Scientist: The target is an enoyl-CoA hydratase/isomerase family protein from an Acidobacteriota bacterium.

Target sequence: MIFLRVADIRDLDDLVRRRELVVAMGEGDVNGVAAAALMFADFAVLKENATLHIDAAEAWAGAVWRLGRKALHVQNAMSAREARDAGLCDDVTDHEAEMWLEEWMRHRSVVALDSAAALIRSRGGDRLERAEFARLFALGEPQKGLDAFLGKRKPTYS

Starting binder: MKAIVDTPYVKMELILSDDGKTLTLRLKDKESGEVEVLEIDTTKYSVEEMLQKLWNFAEKFADKYMKGSHHFRTKFHLLLTNYDYIN

Here is the predicted structure of the unmutated complex.
């Protein structure tokens, strides 16, 4: 897994070629390449006070990536909540990155999500998917998930 | 308690009864509309045994309805491991 602050992006091509799970956070004015990085991420979070701008070709490509033809209906500038409601990001937070990420990871199997991201991007067939499932099973991830479910709890992985 | 993975091709539901004694896996193939249901008595089986039953049922469903889908098993795994955050 890679955690990224979109303001730090230097190479969008490197980001889109990654096989790992990409979790991205935007704050302040998110535009251009930073907006693209946010929208190309596997999980995208905006700070409450962020503004997402669809004001350049890269940002437009990100909007089309997430929404397809529905991108024609989005505003050129959106609040964090408007962007989430449109499907251009996945969460909105007033927490700092470290606190948000710790809470986000607590109840998620990041190992399973990272495996899923790699499988979706790979050209491997059923054999690769079965091998990854066996690996995750050997790590005890499905057992932890089901045990928590039987106890009517959220699973805890970190 | 209920966990859901809902995709364009399949709806998966994992359901625990209020008394905790029945675990249900419901799989719906959206193309055919067919629904397959597995019920497990949680008082008779270990976690490992229940996982094996869930896995075998899911594989049988995949073989019947999900030909060529590389993502069914991945999403089924996420149902088990990330069920609060996939919906």
């Amino acid at each position: 897994m890679i955690f990224l602050r979109v303001a730090d992006i230097r190479d969008l091509d490197d980001l889109v070629r990654r096989r790992e799970l990409v979790v991205a956070m935007g704050e302040g004015d998110v535009n251009g390449v930073a907006a693209a990085a946010l929208m190309f991420a596997d999980f995208a979070v905006l700070k409450e006070n962020a503004t997402l701008h669809i004001d350049a070709a890269e940002a437009w490509a990100g909007a089309v990536w997430r929404l397809g033809r529905k991108a024609l209906h989005v505003q050129n500038a959106m609040s964090a909540r408007e962007a989430r409601d449109a499907g251009l990001c996945d969460d909105v937070t007033d927490h700092e990155a470290e606190m948000w990420l710790e809470e986000w990871m607590r109840h998620r199997s990041v190992v399973a999500l990272d495996s899923a991201a790699a499988l979706i991007r790979s050209r491997g067939g059923d054999r690769l998917e079965r091998a990854e499932f066996a690996r995750l099973f050997a790590l005890g991830e499905p057992q932890k998930g089901l045990d928590a479910f039987l106890g009517k709890r959220k699973p805890t992985y970190s | 308690m209920k966990a859901i993975v809902d995709t364009p091709y399949v709806k998966m539901e994992l359901i625990l009864s209020d008394d905790g004694k029945t675990l249900t896996l419901r799989l719906k193939d959206k193309e055919s509309g067919e629904v397959e249901v597995l019920e497990i008595d949680t008082t008779k089986y270990s976690v490992e045994e229940m996982l094996q039953k869930l896995w075998n049922f899911a594989e049988k469903f995949a073989d019947k309805y999900m030909k060529g889908s590389h993502h069914f098993r991945t999403k089924f795994h996420l149902l088990l491991t990330n069920y609060d955050y996939i919906n």

Colleague: All structures and outcomes here are computed predictions, with no experiment to confirm them.

Scientist: The first step changes the binder's L to A at position 51 in helix 1, and H to F at loop position 71. L51 touches target F137, P142, Q143 and L146; H71 touches target I120. Should I prioritize this variant?

Colleague: Yes, predicted binding rises, so both changes carry forward. A51 keeps only target Q143, while F71 spans target L119 and I120. The phenyl ring may suit that hydrophobic patch, and alanine may let the helix settle, but their effects aren't separated.

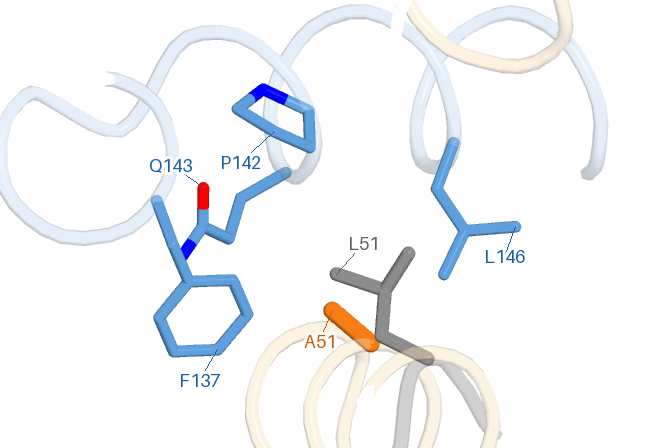
L to A at position 51 (old side chain gray, new orange), with target F137, P142, Q143 and L146 in blue. Dashes in these pictures mark polar contacts in a single prediction; only those that persist from model to model count as bonds in the text.

Scientist: Next come T to I at position 24 in strand 3 and, in helix 2, R to F at 73 and T to F at 74. T24 has no stable contact. R73 meets target E129, R130 and F133; T74 touches target A116 and L119 and hydrogen-bonds to E129. Does binding go down?

Colleague: Yes, predicted binding drops sharply. I24 stays off the target, F73 loses target F133, and F74 holds target E129 only through a backbone hydrogen bond. Losing threonine's hydroxyl is one possible cause.

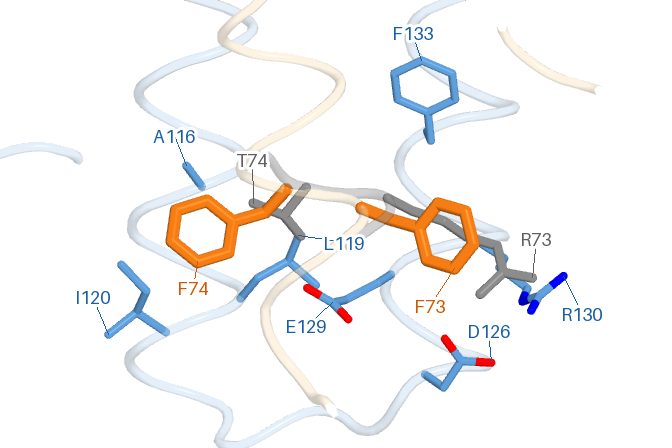
R to F at position 73 and T to F at 74, near target A116, E129, R130 and F133.

Scientist: In the loops, take G to R at position 68, which grazes target D126, and D to Y at 84, which rests against target K154. Keep or toss?

Colleague: Either; predicted binding is about the same, so they stay out. R68 finds no lasting partner, and Y84 still meets target K154, suggesting that contact needs no negative charge.

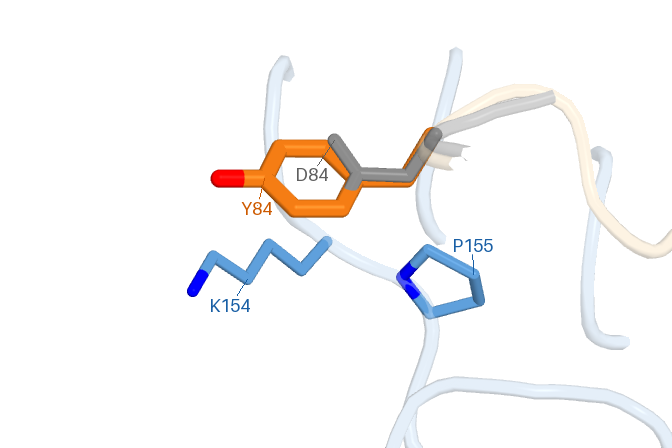
D to Y at position 84, beside target K154 and P155.

Scientist: Now F to Y at position 71, H to N at 77 in helix 2, and Y to G at loop position 83. F71 touches target L119 and I120, and H77 target F133 and L136. Y83 lies against target G145, F149 and P155, hydrogen-bonding to the F149 and R153 backbones. Can this out-bind the best design so far?

Colleague: No, the prediction is a tie. Y71 and N77 keep their partners, while G83 loses them all. Binder Y85 now reaches target F149, perhaps compensating.

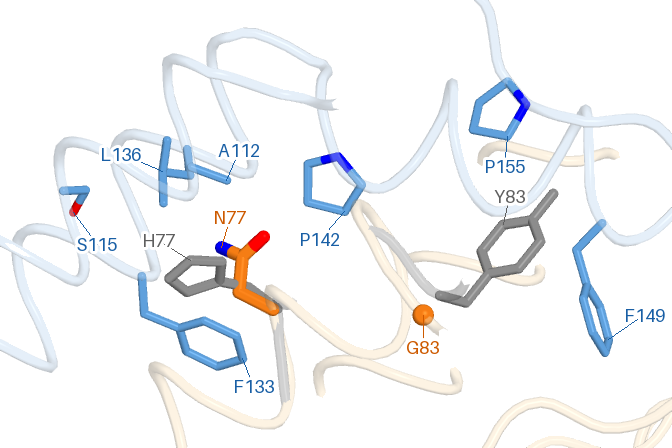
H to N at position 77 and Y to G at 83, with target F133, L136, F149 and P155.

Scientist: Consider R to K at position 73. The arginine touches target E129 and F133, and sits against positively charged R130. Is binding tighter or looser?

Colleague: Neither; it is predicted to bind about as well. K73 gains a salt bridge to target D126 but loses F133, and the likely repulsion from target R130 remains.

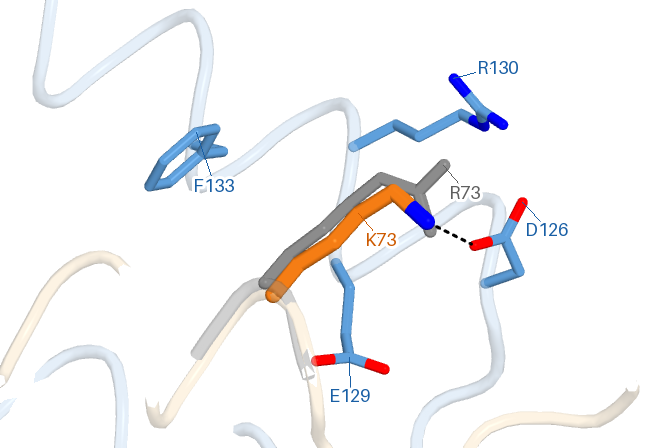
R to K at position 73, among target D126, E129, R130 and F133.

Scientist: Does R to F at position 73 alone, replacing that same arginine beside target R130, cost us any binding?

Colleague: No, it gains predicted binding and carries forward. F73 keeps target E129, R130 and F133, probably benefiting from similar packing without the repulsion. That points to the changes at 24 or 74 for the earlier drop, more plausibly 74, which contacts the target.

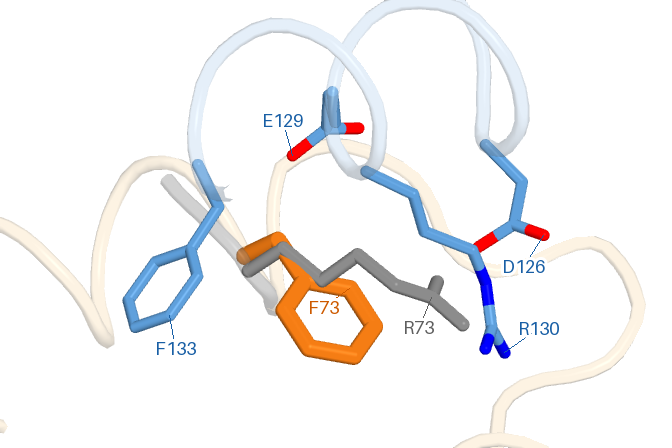
R to F at position 73, among target D126, E129, R130 and F133.

Scientist: Next are W to K at position 55 in helix 1, H to L at 77, and D to F at 84. W55 touches target F133, A134 and F137; H77 target A112, F133 and L136; D84 target K154. Is this one a priority?

Colleague: Yes, predicted binding rises, and all three join the best design so far. K55 retains target F133 and F137, L77 meets target F133, L136 and F137, and F84 stays on target K154. Leucine may suit that nonpolar cluster better, though no single change can take the credit.

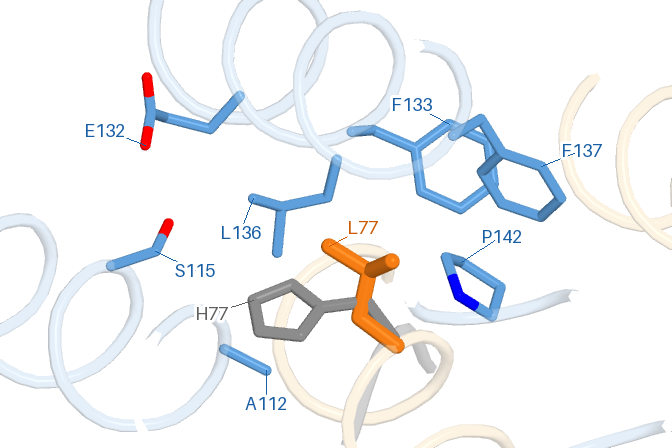
H to L at position 77, facing target F133, L136 and F137.

Scientist: Take A to K at position 3 in strand 1, which brushes target F149, and F to N at 84, which touches target K154. Does binding fall?

Colleague: No, predicted binding stays level. N84 leaves the target and binder Y83 loses target G145 and F149, but binder K3 and Y85 now cover F149, possibly balancing the losses.

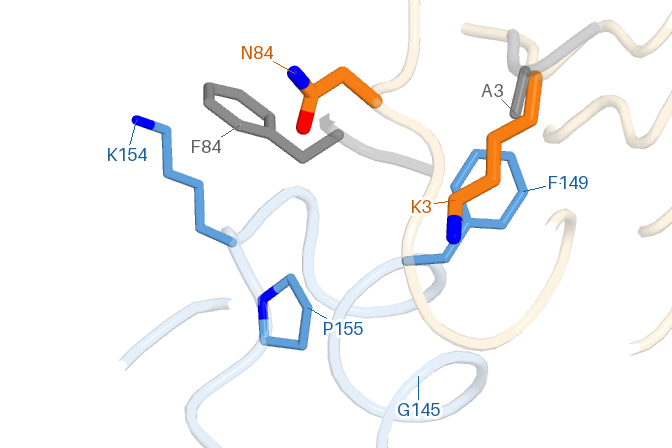
A to K at position 3 and F to N at 84, near target F149 and K154.

Scientist: Now L to I at position 14 in strand 2, E to A at 59 in helix 1, and L to W at 78 in helix 2. L14 touches target F149, E59 target F133, and L78 target A112 and L113. Keep or toss?

Colleague: Toss; predicted binding worsens. I14 keeps its partner, A59 loses contact, W78 retains only target L113, and binder N82 stops packing against target S109. Tryptophan may be too bulky here, though the other changes could contribute.

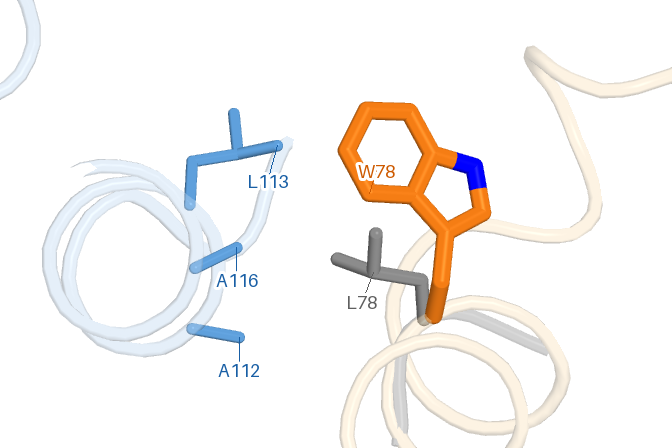
L to W at position 78, beside target A112, L113 and A116.

Scientist: Consider L to Y at position 16 in strand 2, and F to Y at 72 in helix 2. L16 touches target F149, L150 and K152; F72 makes a backbone hydrogen bond to target E129. Can this beat the best design so far?

Colleague: No, it ties in the predictions. Y16 keeps the same partners, suggesting room for a ring. Y72 only grazes target E129, and binder D18 loses its hydrogen bond to target K152, without evident net cost.

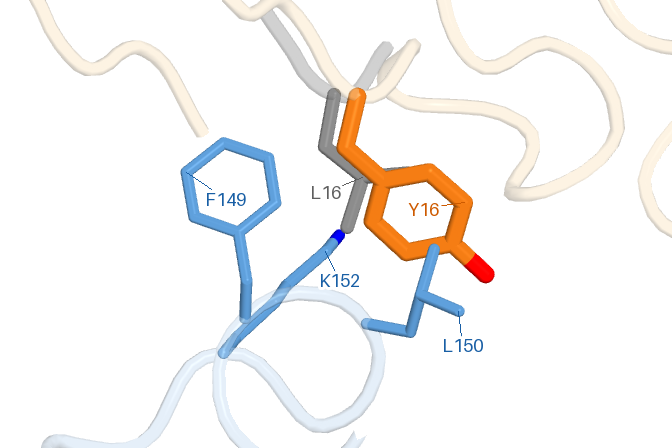
L to Y at position 16, against target F149, L150 and K152.

Scientist: Next, L to E at position 14, and L to V at 23 in strand 3. Both leucines touch target F149, and L23 also meets target L150. Tighter or looser?

Colleague: Neither, by prediction. E14 still lies against target F149, while the shorter V23 scarcely reaches L150. New contacts from binder T42 and M50 to target L150 and L146 may compensate.

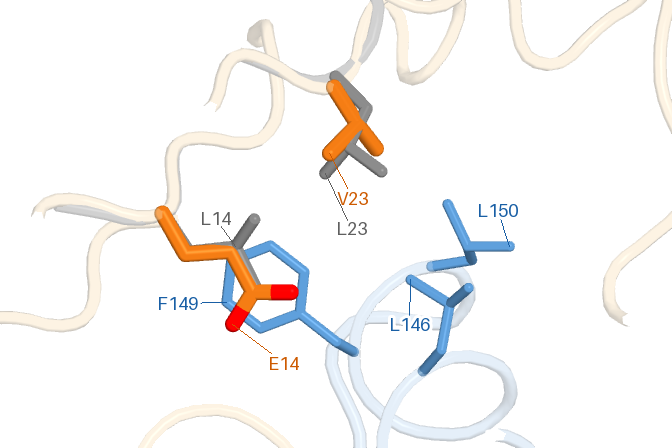
L to V at position 23 and L to E at 14, near target L146, F149 and L150.

Scientist: What about F to L at position 71, which covers target L119 and I120 and makes a backbone hydrogen bond to E129? Is there a cost?

Colleague: No, predicted binding holds, although L71 keeps only target I120. A smaller hydrophobic side chain seems sufficient, but with no gain, F71 stays.

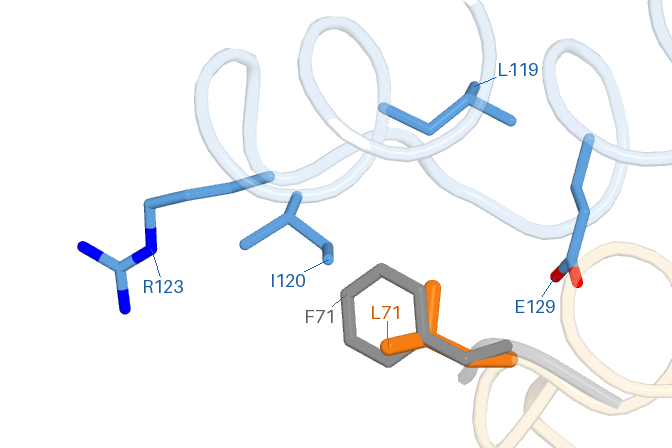
F to L at position 71, near target L119, I120 and E129.

Scientist: Now F to P at position 76 in helix 2, Y to G at 83, and F to E at 84. F76 touches target F133, Y83 the target stretch from G145 to P155, and F84 target K154. Should I prioritize it?

Colleague: No, predicted binding falls steeply. P76 and E84 lose contact, G83 only skims the target, and binder F71 leaves target L119 and I120. Glycine at 83 is tolerated in an earlier combination, so proline disturbing the helix is a reasonable suspect, as is losing both loop rings together.

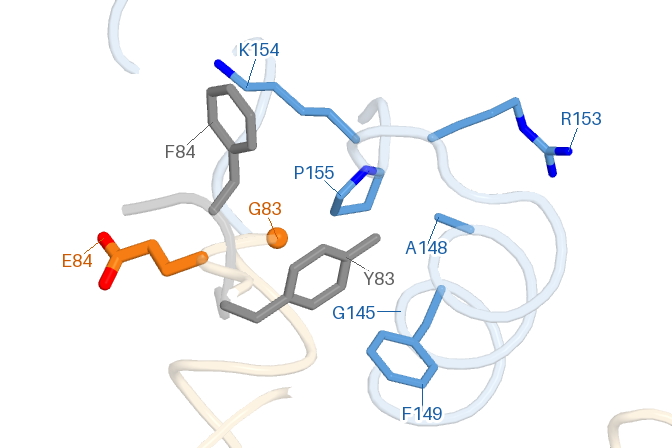
Y to G at position 83 and F to E at 84, near target F149, R153, K154 and P155.

Scientist: Take L to K at position 54 in helix 1, which rests on target L146, and F to L at 84, beside target K154. Does binding go down?

Colleague: Yes, predicted binding is far weaker. K54 hardly reaches target L146, and L84 shifts to target G145 and F149. Since position 84 tolerates several residues, the likelier cause is putting a charge into the hydrophobic contact at 54.

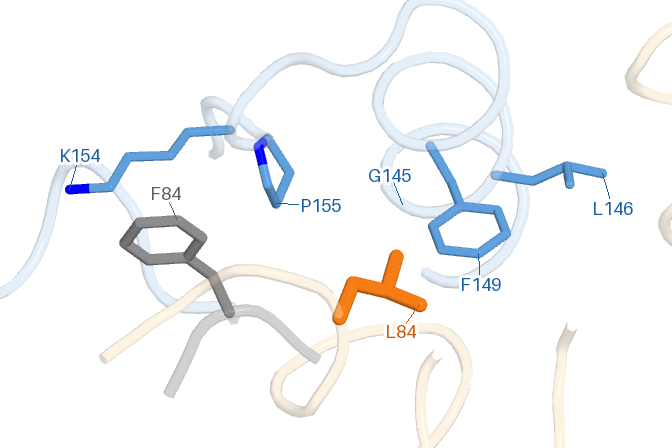
F to L at position 84, near target G145, F149 and K154.

Scientist: And M to L at position 50 in helix 1, where methionine touches target L150: keep or toss?

Colleague: Either; predicted binding is essentially unaffected, so M50 stays. Leucine also meets target L150, apparently doing the same hydrophobic job.

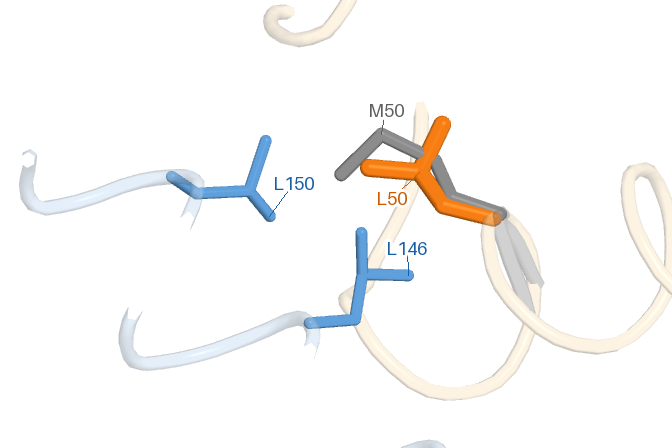
M to L at position 50, beside target L146 and L150.

Scientist: Consider L to V at position 54 and T to Y at 74. L54 touches target L146; T74 touches target A116 and hydrogen-bonds to E129. Can this out-bind the best design so far?

Colleague: No, it is predicted to fall far short. V54 loses target L146. Y74 keeps target A116 and the backbone bond to E129, but loses the side-chain bond. Valine may be too short and tyrosine's hydroxyl misplaced; either could explain the drop.

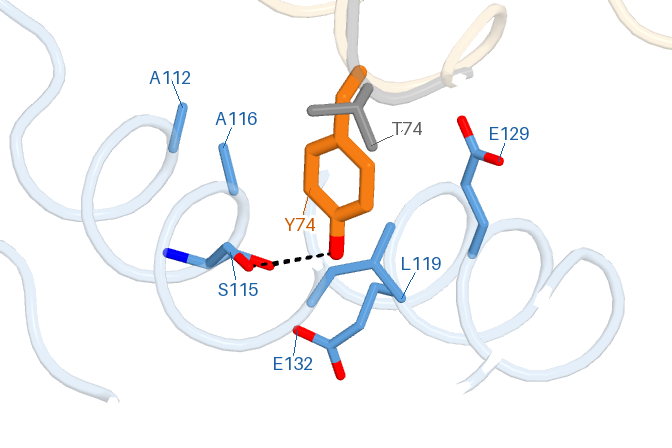
T to Y at position 74, near target A116, L119 and E129.

Scientist: Which design is best overall?

Colleague: The one carrying A51, K55, F71, F73, L77 and F84. It is predicted to bind far better than the start, with a confidently modelled interface.

Final binder: MKAIVDTPYVKMELILSDDGKTLTLRLKDKESGEVEVLEIDTTKYSVEEMAQKLKNFAEKFADKYMKGSHFFFTKFLLLLTNYFYIN

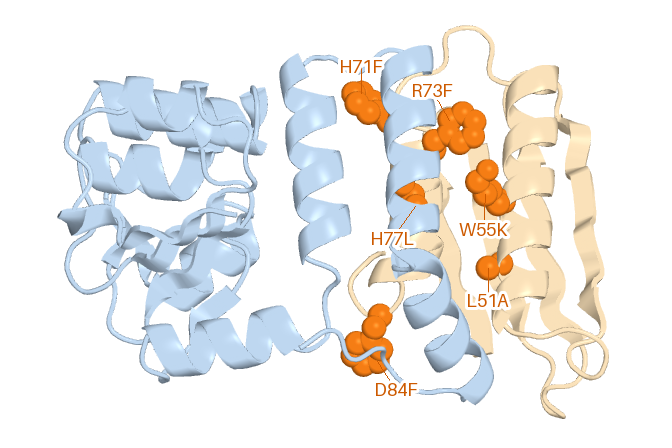
The final complex, target pale blue and binder pale orange, with side chains that differ from the start as orange spheres.

Scientist: What does this target want from a binder?

Colleague: The predictions favor hydrophobic packing around a hydrogen-bonded anchor, where binder positions 71 to 74 hold target E129. The clearest preference is phenylalanine over a positive charge at 73, beside target R130. They also favor phenylalanine or leucine at 71 against target I120 and, judging from combined changes, threonine at 74 for target E129, leucine at 54 on target L146, and leucine at 77 against target F133, L136 and F137.

Binder T81 and N82 add hydrogen bonds but are never varied. The strands and Y83 cover target F149 and, like position 84, tolerate some substitution. The predictions disfavor combinations containing a large ring at 74 or 78, lysine or valine at 54, or proline at 76.